# Fitting a Nanobody Loop to the Strands of a Discoidin Domain

The target is a discoidin domain-containing protein from Bacteroidales, and the sequence used may be one domain of it. The binder is a nanobody, numbered here by simple count along its chain.

Target sequence: MLGASSETQSNPAIAAFDAKPNTFWLSGKGGMFPLYWAIDLGSSQTLNGFAYTPQTRNSKGLIANGIIKVSDDGKSWTEVECFEFGNIINDPSKRYHYFKKTISARYVRVEVTEIAAGDKVASVAEFDLF

Starting nanobody sequence: QVQLVESGGGLVQAGGSLRLSCAASGRTSSLRVMGWFRQAPGKEREFVAAIRLRGDGTYYADSVKGRFTISRDNAKNTVYLQMNSLKPEDTAVYYCAASGFSFFSTSEELYAYWGQGTQVTVSS

The predicted pose of the binder on its target:
């Protein structure tokens, strides 16, 4: 885990990476966009997409739009693609985004550009790369 | 809960071969990647190899490419590491590790489950 833009004490960023869908990350209230999280894979890995598991306790922080960025050094970021998860408030099921082409990256960053309910916080129950 | 048990470690002469096994038990249906790390005396634990349990794919550290082969038997929930052309610098405790994530990583913090380790000693 490289970091996140913010977090709450009860819902820390590591909860998105513990493979437990009943725990979730919640960014801190009043955070400024972009809201983001990043992961260090340790070395360059071949990736085809990602999966976002929304938290299901309520509609808070459900991600509607964002940008995938990658890096080789964790400092200089290159945009890969934008993504959109429509109807996520009414259907908070696990969502997948498949990259147009296979990418190679050591660092992956997800920047949130829109939260479905208009909150200024993001929530993630699980984040996986494949 | 998942338990990992390594076996197959031992003493071998340089140039020799050894095969490690890692059997997973418990709630194994959630696992997606298994692999091996090793720790030589006085060094940090380092990534060796990993394999996807669902679908295809393997990943190797540069130091072992061409000499080590990781494989799996999903019916037995077991992963193997075939180590050929062994060198004294391969001497280490080898740890099996497993993750519920679909991605490979060389960062040990991203693996949730660990075995107790098995000693491999390569004599010159």
């Amino acid at each position: 885990m490289l970091g996140a833009s913010s977090e709450t004490q009860s819902n820390p960023a590591i909860a998105a990476f513990d493979a437990k869908p009943n725990t979730f990350w919640l960014s801190g209230k009043g955070g400024m966009f972009p809201l983001y999280w990043a992961i260090d894979l340790g070395s360059s890995q071949t990736l085809n997409g990602f999966a976002y598991t929304p938290q299901t306790r309520n509609s808070k922080g459900l991600i509607a739009n964002g940008i995938i960025k990658v890096s080789d050094d964790g400092k200089s970021w290159t945009e890969v693609e934008c993504f959109e998860f429509g109807n996520i408030i009414n259907d908070p099921s696990k969502r997948y985004h498949y990259f147009k082409k296979t990418i190679s990256a050591r660092y992956v960053r997800v920047e949130v550009t829109e939260i479905a309910a208009g909150d200024k916080v993001a929530s993630v129950a699980e984040f996986d790369l494949f | 809960q998942v338990q990992l048990v390594e076996s197959g470690g031992g003493l071998v002469q340089a140039g020799g071969s050894l095969r490690l096994s890692c059997a997973a038990s418990g709630r194994t249906s959630s696992l997606r990647v298994m692999g091996w790390f090793r720790q030589a005396p006085g060094k940090e634990r380092e990534f060796v190899a990993a394999i996807r349990l669902r679908g295809d794919g393997t990943y190797y550290a540069d130091s072992v490419k061409g000499r080590f082969t990781i494989s799996r038997d999903n019916a037995k929930n077991t992963v193997y590491l075939q180590m050929n052309s062994l060198k004294p610098e391969d001497t280490a405790v080898y740890y099996c590790a497993a993750s519920g994530f679909s991605f490979f990583s060389t960062s040990e913090e991203l693996y949730a489950y660990w075995g107790q380790g098995t000693q491999v000693t390569v004599s010159s």

The chemical problem is a mixed surface. The target offers greasy side chains, among them F17, I39, L41 and L129, beside strands and loops whose backbone can still form hydrogen bonds. A binder must cover the first without leaving the second unsatisfied. The starting nanobody tries this mainly with its third loop (CDR3), from F101 to L110, helped by Y59 in CDR2. The effects on binding described here are computed from modelled structures, and no experiment has tested them.

## S105→G

The first change was S105→G, in the middle of CDR3. The serine side chain hydrogen-bonded to the backbone of the target's L41 and also lay against that residue.

The mutant was strongly disfavored by the calculation, and the parent sequence stayed as it was. The model found no dependable placement for it, so there are no new contacts to read. Glycine has no side chain with which to make the serine's hydrogen bond, which probably contributed.

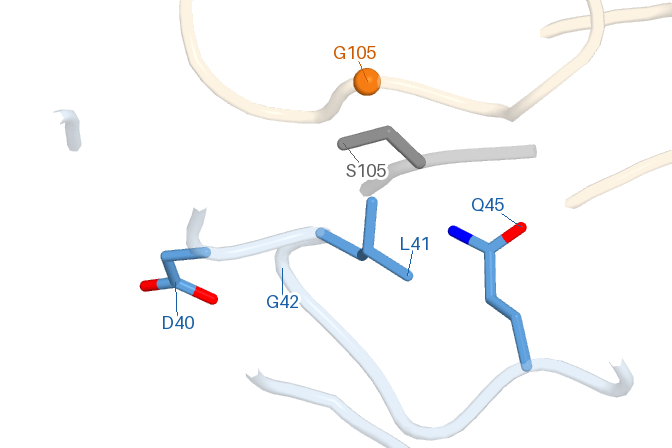
Close-up of S105→G with the target's D40, L41, G42 and Q45; the old side chain is gray, the new one orange and the target's residues blue. In every panel, a dashed line is a polar contact in that particular model; the text goes by what most predictions agree on, which may be fewer bonds.

## S107→I

S107→I lay two positions further along CDR3. In the parent sequence, the S107 side chain hydrogen-bonded to the backbone of the target's D40 and G42.

Computed binding went down. Again the mutant had no reliable pose. Isoleucine is nonpolar and cannot replace those hydrogen bonds, a likely reason for the loss.

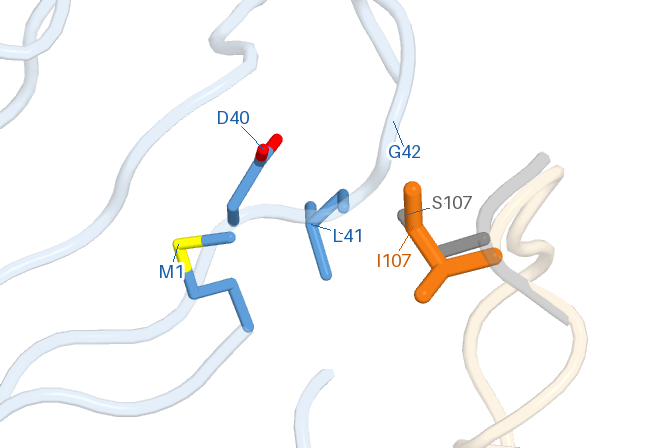
Close-up of S107→I with the target's M1, D40, L41 and G42.

## F104→Q + S107→K

This mutant combined two CDR3 changes, F104→Q and S107→K. F104 rested on the target's Q45, while S107 held the backbone of D40 and G42.

The modelled interaction got much weaker, and neither new residue could be placed with any certainty. Glutamine gives up an aromatic surface and lysine brings a long, charged chain. Either might have done the harm, and the pair cannot show which.

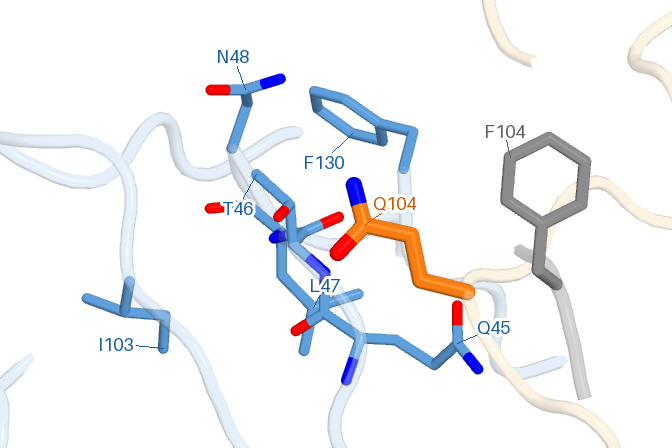
Close-up of F104→Q, laid onto the parent's pose, with the target's Q45, T46, L47, N48, I103 and F130.

## Y59→L

Y59→L moved attention to CDR2. The tyrosine hydrogen-bonded to the target's S43 and lay against Q45.

The calculation disfavored the change, and the mutant's pose was too uncertain to interpret. Leucine is greasy but has no hydroxyl, so it could not keep the bond to S43. That is the simplest explanation on offer.

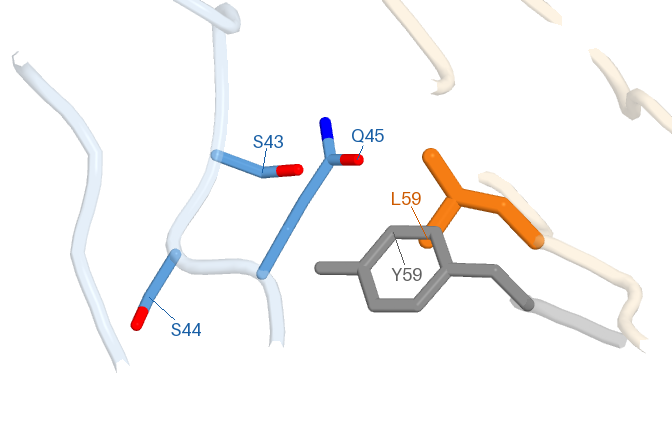
Close-up of Y59→L with the target's S43, S44 and Q45.

## Y59→F + S105→R

Here Y59→F removed only the tyrosine's hydroxyl, while S105→R put a large, charged side chain where a small serine had touched L41.

Computed binding went down sharply, with no trustworthy placement of either residue. The lost hydroxyl and the added bulk and charge are both plausible causes, but they were not tested apart.

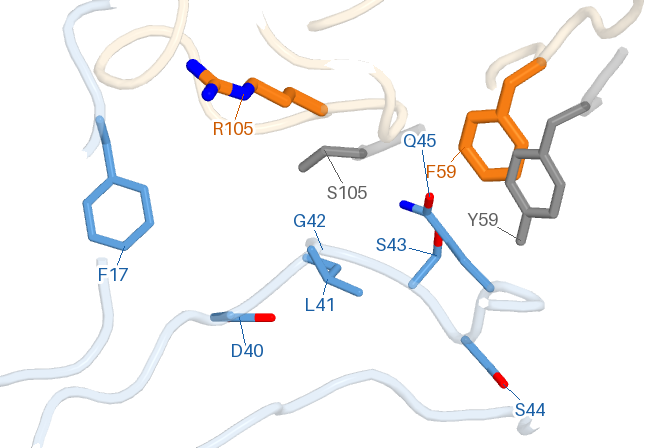
Close-up of Y59→F + S105→R with the target's F17, D40, L41, G42, S43, S44 and Q45.

## F101→L + S107→N

Two CDR3 positions changed together: F101→L and S107→N. F101 packed against the target's F17, A19, E126 and D128. S107 made its two hydrogen bonds to the backbone of D40 and G42.

This mutant was favored by the calculation and became the parent sequence. L101 kept all four of the phenylalanine's neighbors. N107 still hydrogen-bonded to the backbone of D40 but no longer to G42, and S102 lost its packing on F130. Both new residues kept the general character of the old, one nonpolar and one polar, which may be why the swap was accepted. The gain belongs to the pair, and the contacts, fewer than before, do not explain it.

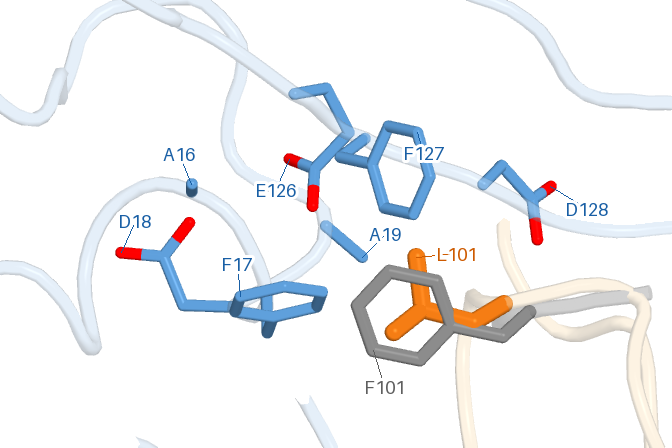
Close-up of F101→L with the target's A16, F17, D18, A19, E126, F127 and D128.

## F104→L + S105→N

With L101 and N107 in place, the next mutant joined F104→L to S105→N. F104 now had only slight contact with L41 and Q45, while S105 still bonded to the backbone of L41 and packed on it.

The modelled interaction became far weaker, and no firm pose emerged. Leucine lacks the aromatic ring, and asparagine is larger than serine though still polar. The result does not divide the blame between them.

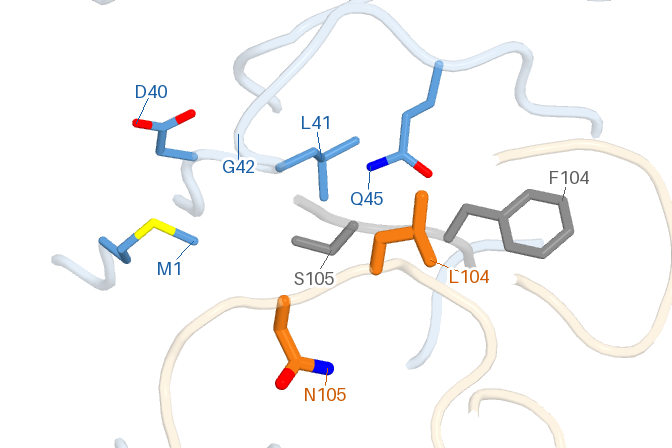
Close-up of F104→L + S105→N with the target's M1, D40, L41, G42 and Q45.

## F103→L + L110→N

F103→L and L110→N came next. F103 packed on the target's I39, L41 and L129, and its backbone paired with that of L129. L110, near the end of the loop, lay only loosely by D40 and L41.

The calculation strongly disfavored the mutant and gave it no dependable pose. Leucine keeps position 103 greasy, whereas asparagine puts a polar group at 110, so the second change is the easier to suspect. This pair alone could not prove it.

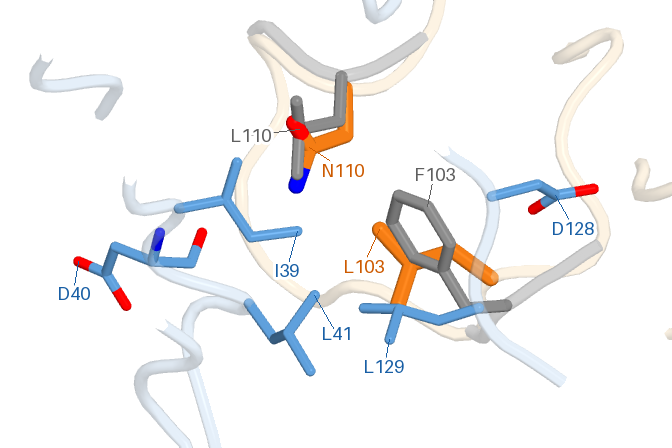
Close-up of F103→L + L110→N, laid onto the parent's pose, with the target's I39, D40, L41, D128 and L129.

## F103→T

F103→T returned to position 103 by itself, replacing the large aromatic ring with a small, partly polar side chain. The parent contacts were those just described: I39, L41 and L129, plus the backbone pairing.

Computed binding went up, and T103 joined the parent sequence. The threonine packed on L41, L47 and L129 and kept the backbone pairing with L129. Nearby, S102 gained a backbone pairing with L129 and regained its packing on F130, although L101 let go of A19. One blemish appeared: the binder's R32 now sat near the target's K94, and like charges repel. A smaller side chain may simply have let the loop sit better along the strand.

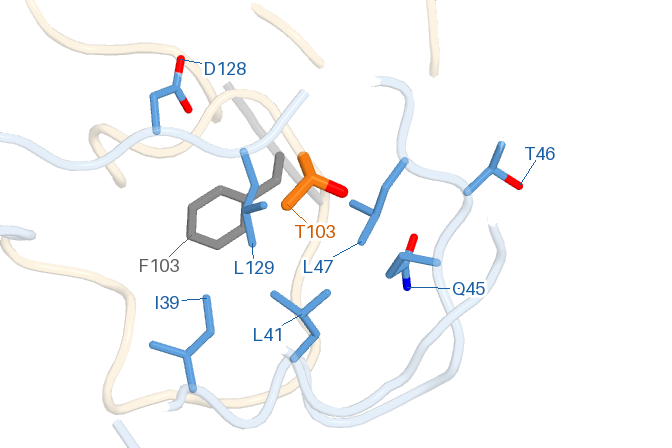
Close-up of F103→T with the target's I39, L41, Q45, T46, L47, D128 and L129.

## G100→F

G100→F added a large aromatic side chain at the start of the contacting loop. The glycine had only grazed the target's A19 and D128.

The change was favored by the calculation and entered the parent sequence. F100 packed on F17 and D18. Elsewhere, T106 gained a hydrogen bond to S43 and N107 a backbone pairing with L41, while E109 lost its bond to the backbone of M1. The likely benefit is new nonpolar contact with F17, where glycine had no side chain to offer.

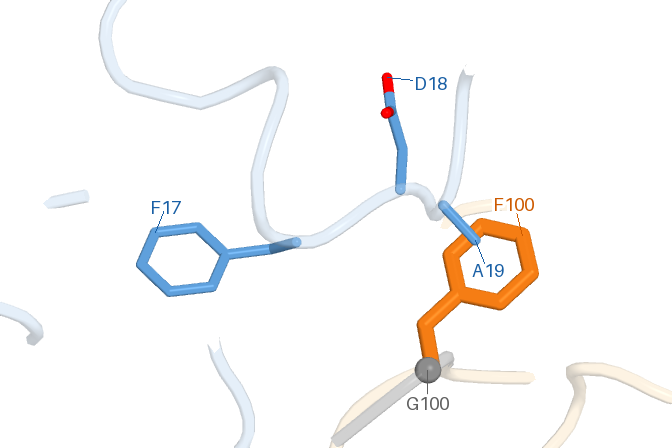
Close-up of G100→F with the target's F17, D18 and A19.

## L110→N

L110→N now stood alone, without the F103 change that once accompanied it. In the current parent sequence, L110 packed on the target's I39 and L41.

The mutant was heavily disfavored. The nanobody settled in a different pose, with N110 making only faint contact with Q45. A polar amide is a poor substitute for leucine between two greasy residues, which fits the loss.

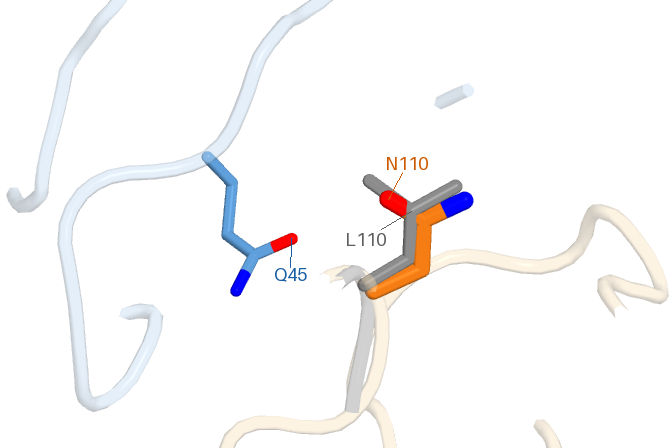
Close-up of L110→N, with the old binder laid onto the new pose, and the target's Q45.

## F104→L

F104→L was likewise tried alone. The phenylalanine made only light contact with L41 and Q45.

Even so, computed binding fell steeply. The backbone of L104 formed a hydrogen bond to Q45, but the surroundings suffered: Y59 no longer packed on Q45, T103 lost L47, and T106 lost its bond to S43. The aromatic ring may help hold this part of the loop in place, though its own few contacts do not account for so large a drop.

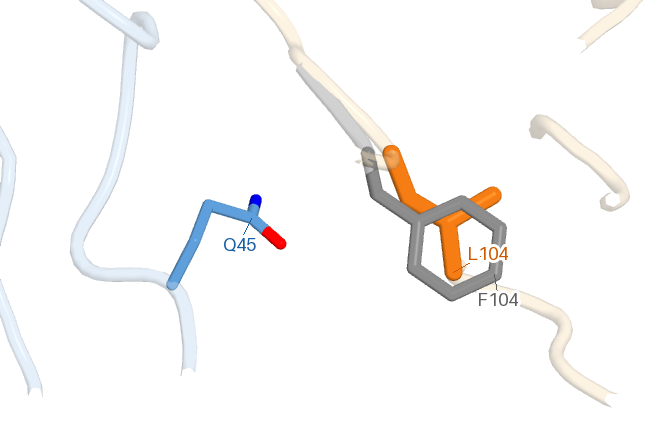
Close-up of F104→L with the target's Q45.

## L110→D

L110→D put a negative charge where leucine had packed on I39 and L41.

The modelled interaction was much weaker. The pose shifted again, leaving D110 just within reach of Q45. A charged group is expected to fare badly against greasy neighbors.

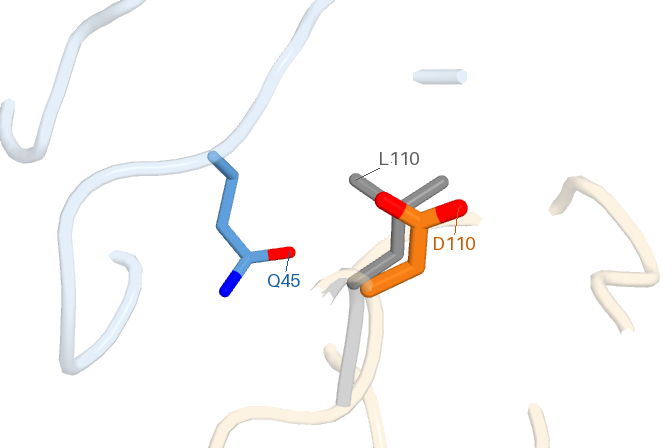
Close-up of L110→D, with the old binder laid onto the new pose, and the target's Q45.

## L110→V

L110→V was the gentlest change at this position: valine is as nonpolar as leucine, only smaller. The contacts at stake were again I39 and L41.

The calculation strongly disfavored it all the same. The pose differed from the parent's, and V110 scarcely met Q45. Greasiness alone therefore seems insufficient here; leucine's extra size probably matters too.

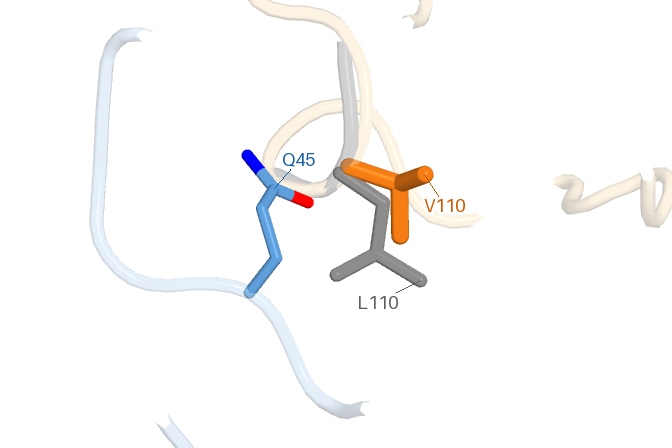
Close-up of L110→V, with the old binder laid onto the new pose, and the target's Q45.

## Y59→V + F104→L

The last mutant paired Y59→V with F104→L. Y59 hydrogen-bonded to S43 and packed on Q45, close to where F104 lightly touched the same glutamine.

Computed binding dropped severely, without a pose worth reading. Valine has neither hydroxyl nor ring, and F104→L had already been costly alone, so the added effect of Y59→V stays unknown.

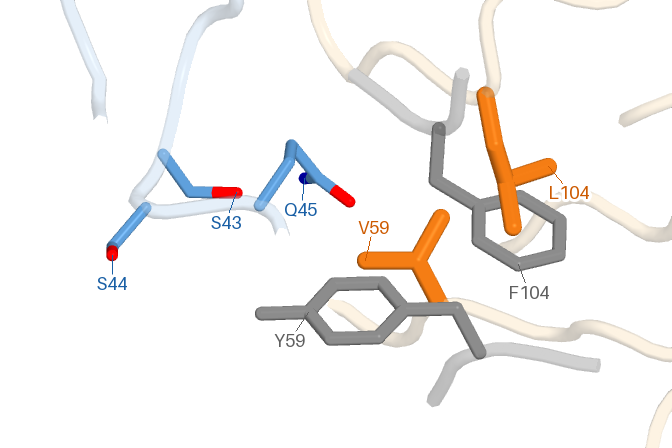
Close-up of Y59→V + F104→L with the target's S43, S44 and Q45.

## The final design

The best design was therefore the mutant completed by G100→F. It carries G100→F, F101→L, F103→T and S107→N, and its predicted binding is far stronger than the starting nanobody's.

Final nanobody sequence: QVQLVESGGGLVQAGGSLRLSCAASGRTSSLRVMGWFRQAPGKEREFVAAIRLRGDGTYYADSVKGRFTISRDNAKNTVYLQMNSLKPEDTAVYYCAASFLSTFSTNEELYAYWGQGTQVTVSS

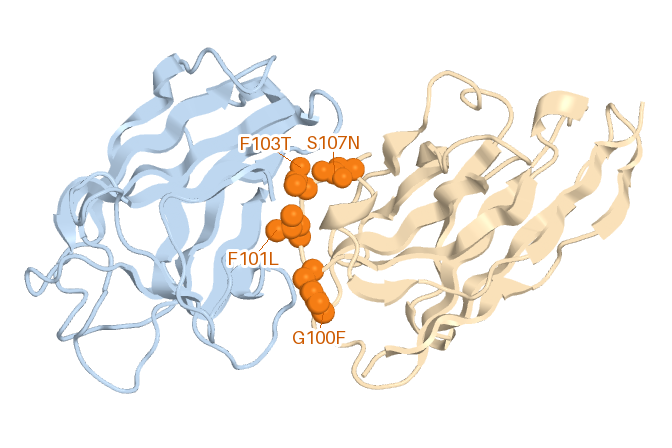
The whole final complex, with the target pale blue, the binder pale orange and the side chains that differ from the start shown as orange spheres.

## What this target wants from a binder

The predictions favor a CDR3 that lies along the target's strands, greasy at its ends and polar in between.

Near F17, they favor nonpolar side chains: phenylalanine at 100 and, with less certainty because it was tested only alongside S107→N, leucine at 101. At 103, threonine is preferred to phenylalanine, so bulk is not needed there as long as the backbone pairing with L129 survives.

The middle of the loop should stay polar. Serine at 105 is best kept, since glycine fared badly; arginine and asparagine failed only in company with other changes. At 107, a small polar residue that can reach the backbone of D40 looks suitable, and isoleucine does not. S102 and T106 make many of the modelled hydrogen bonds but were never changed, so their importance is inferred from contacts alone.

Leucine at 110 is the clearest requirement: polar, charged and smaller nonpolar replacements all lost heavily. Phenylalanine at 104 should also stay, even though its contacts only partly show why. In CDR2, tyrosine at 59 is favored for its combination of hydroxyl and ring, with leucine the only replacement tested by itself.

Finally, the positive charge of R32 near K94 remains an untested weak point.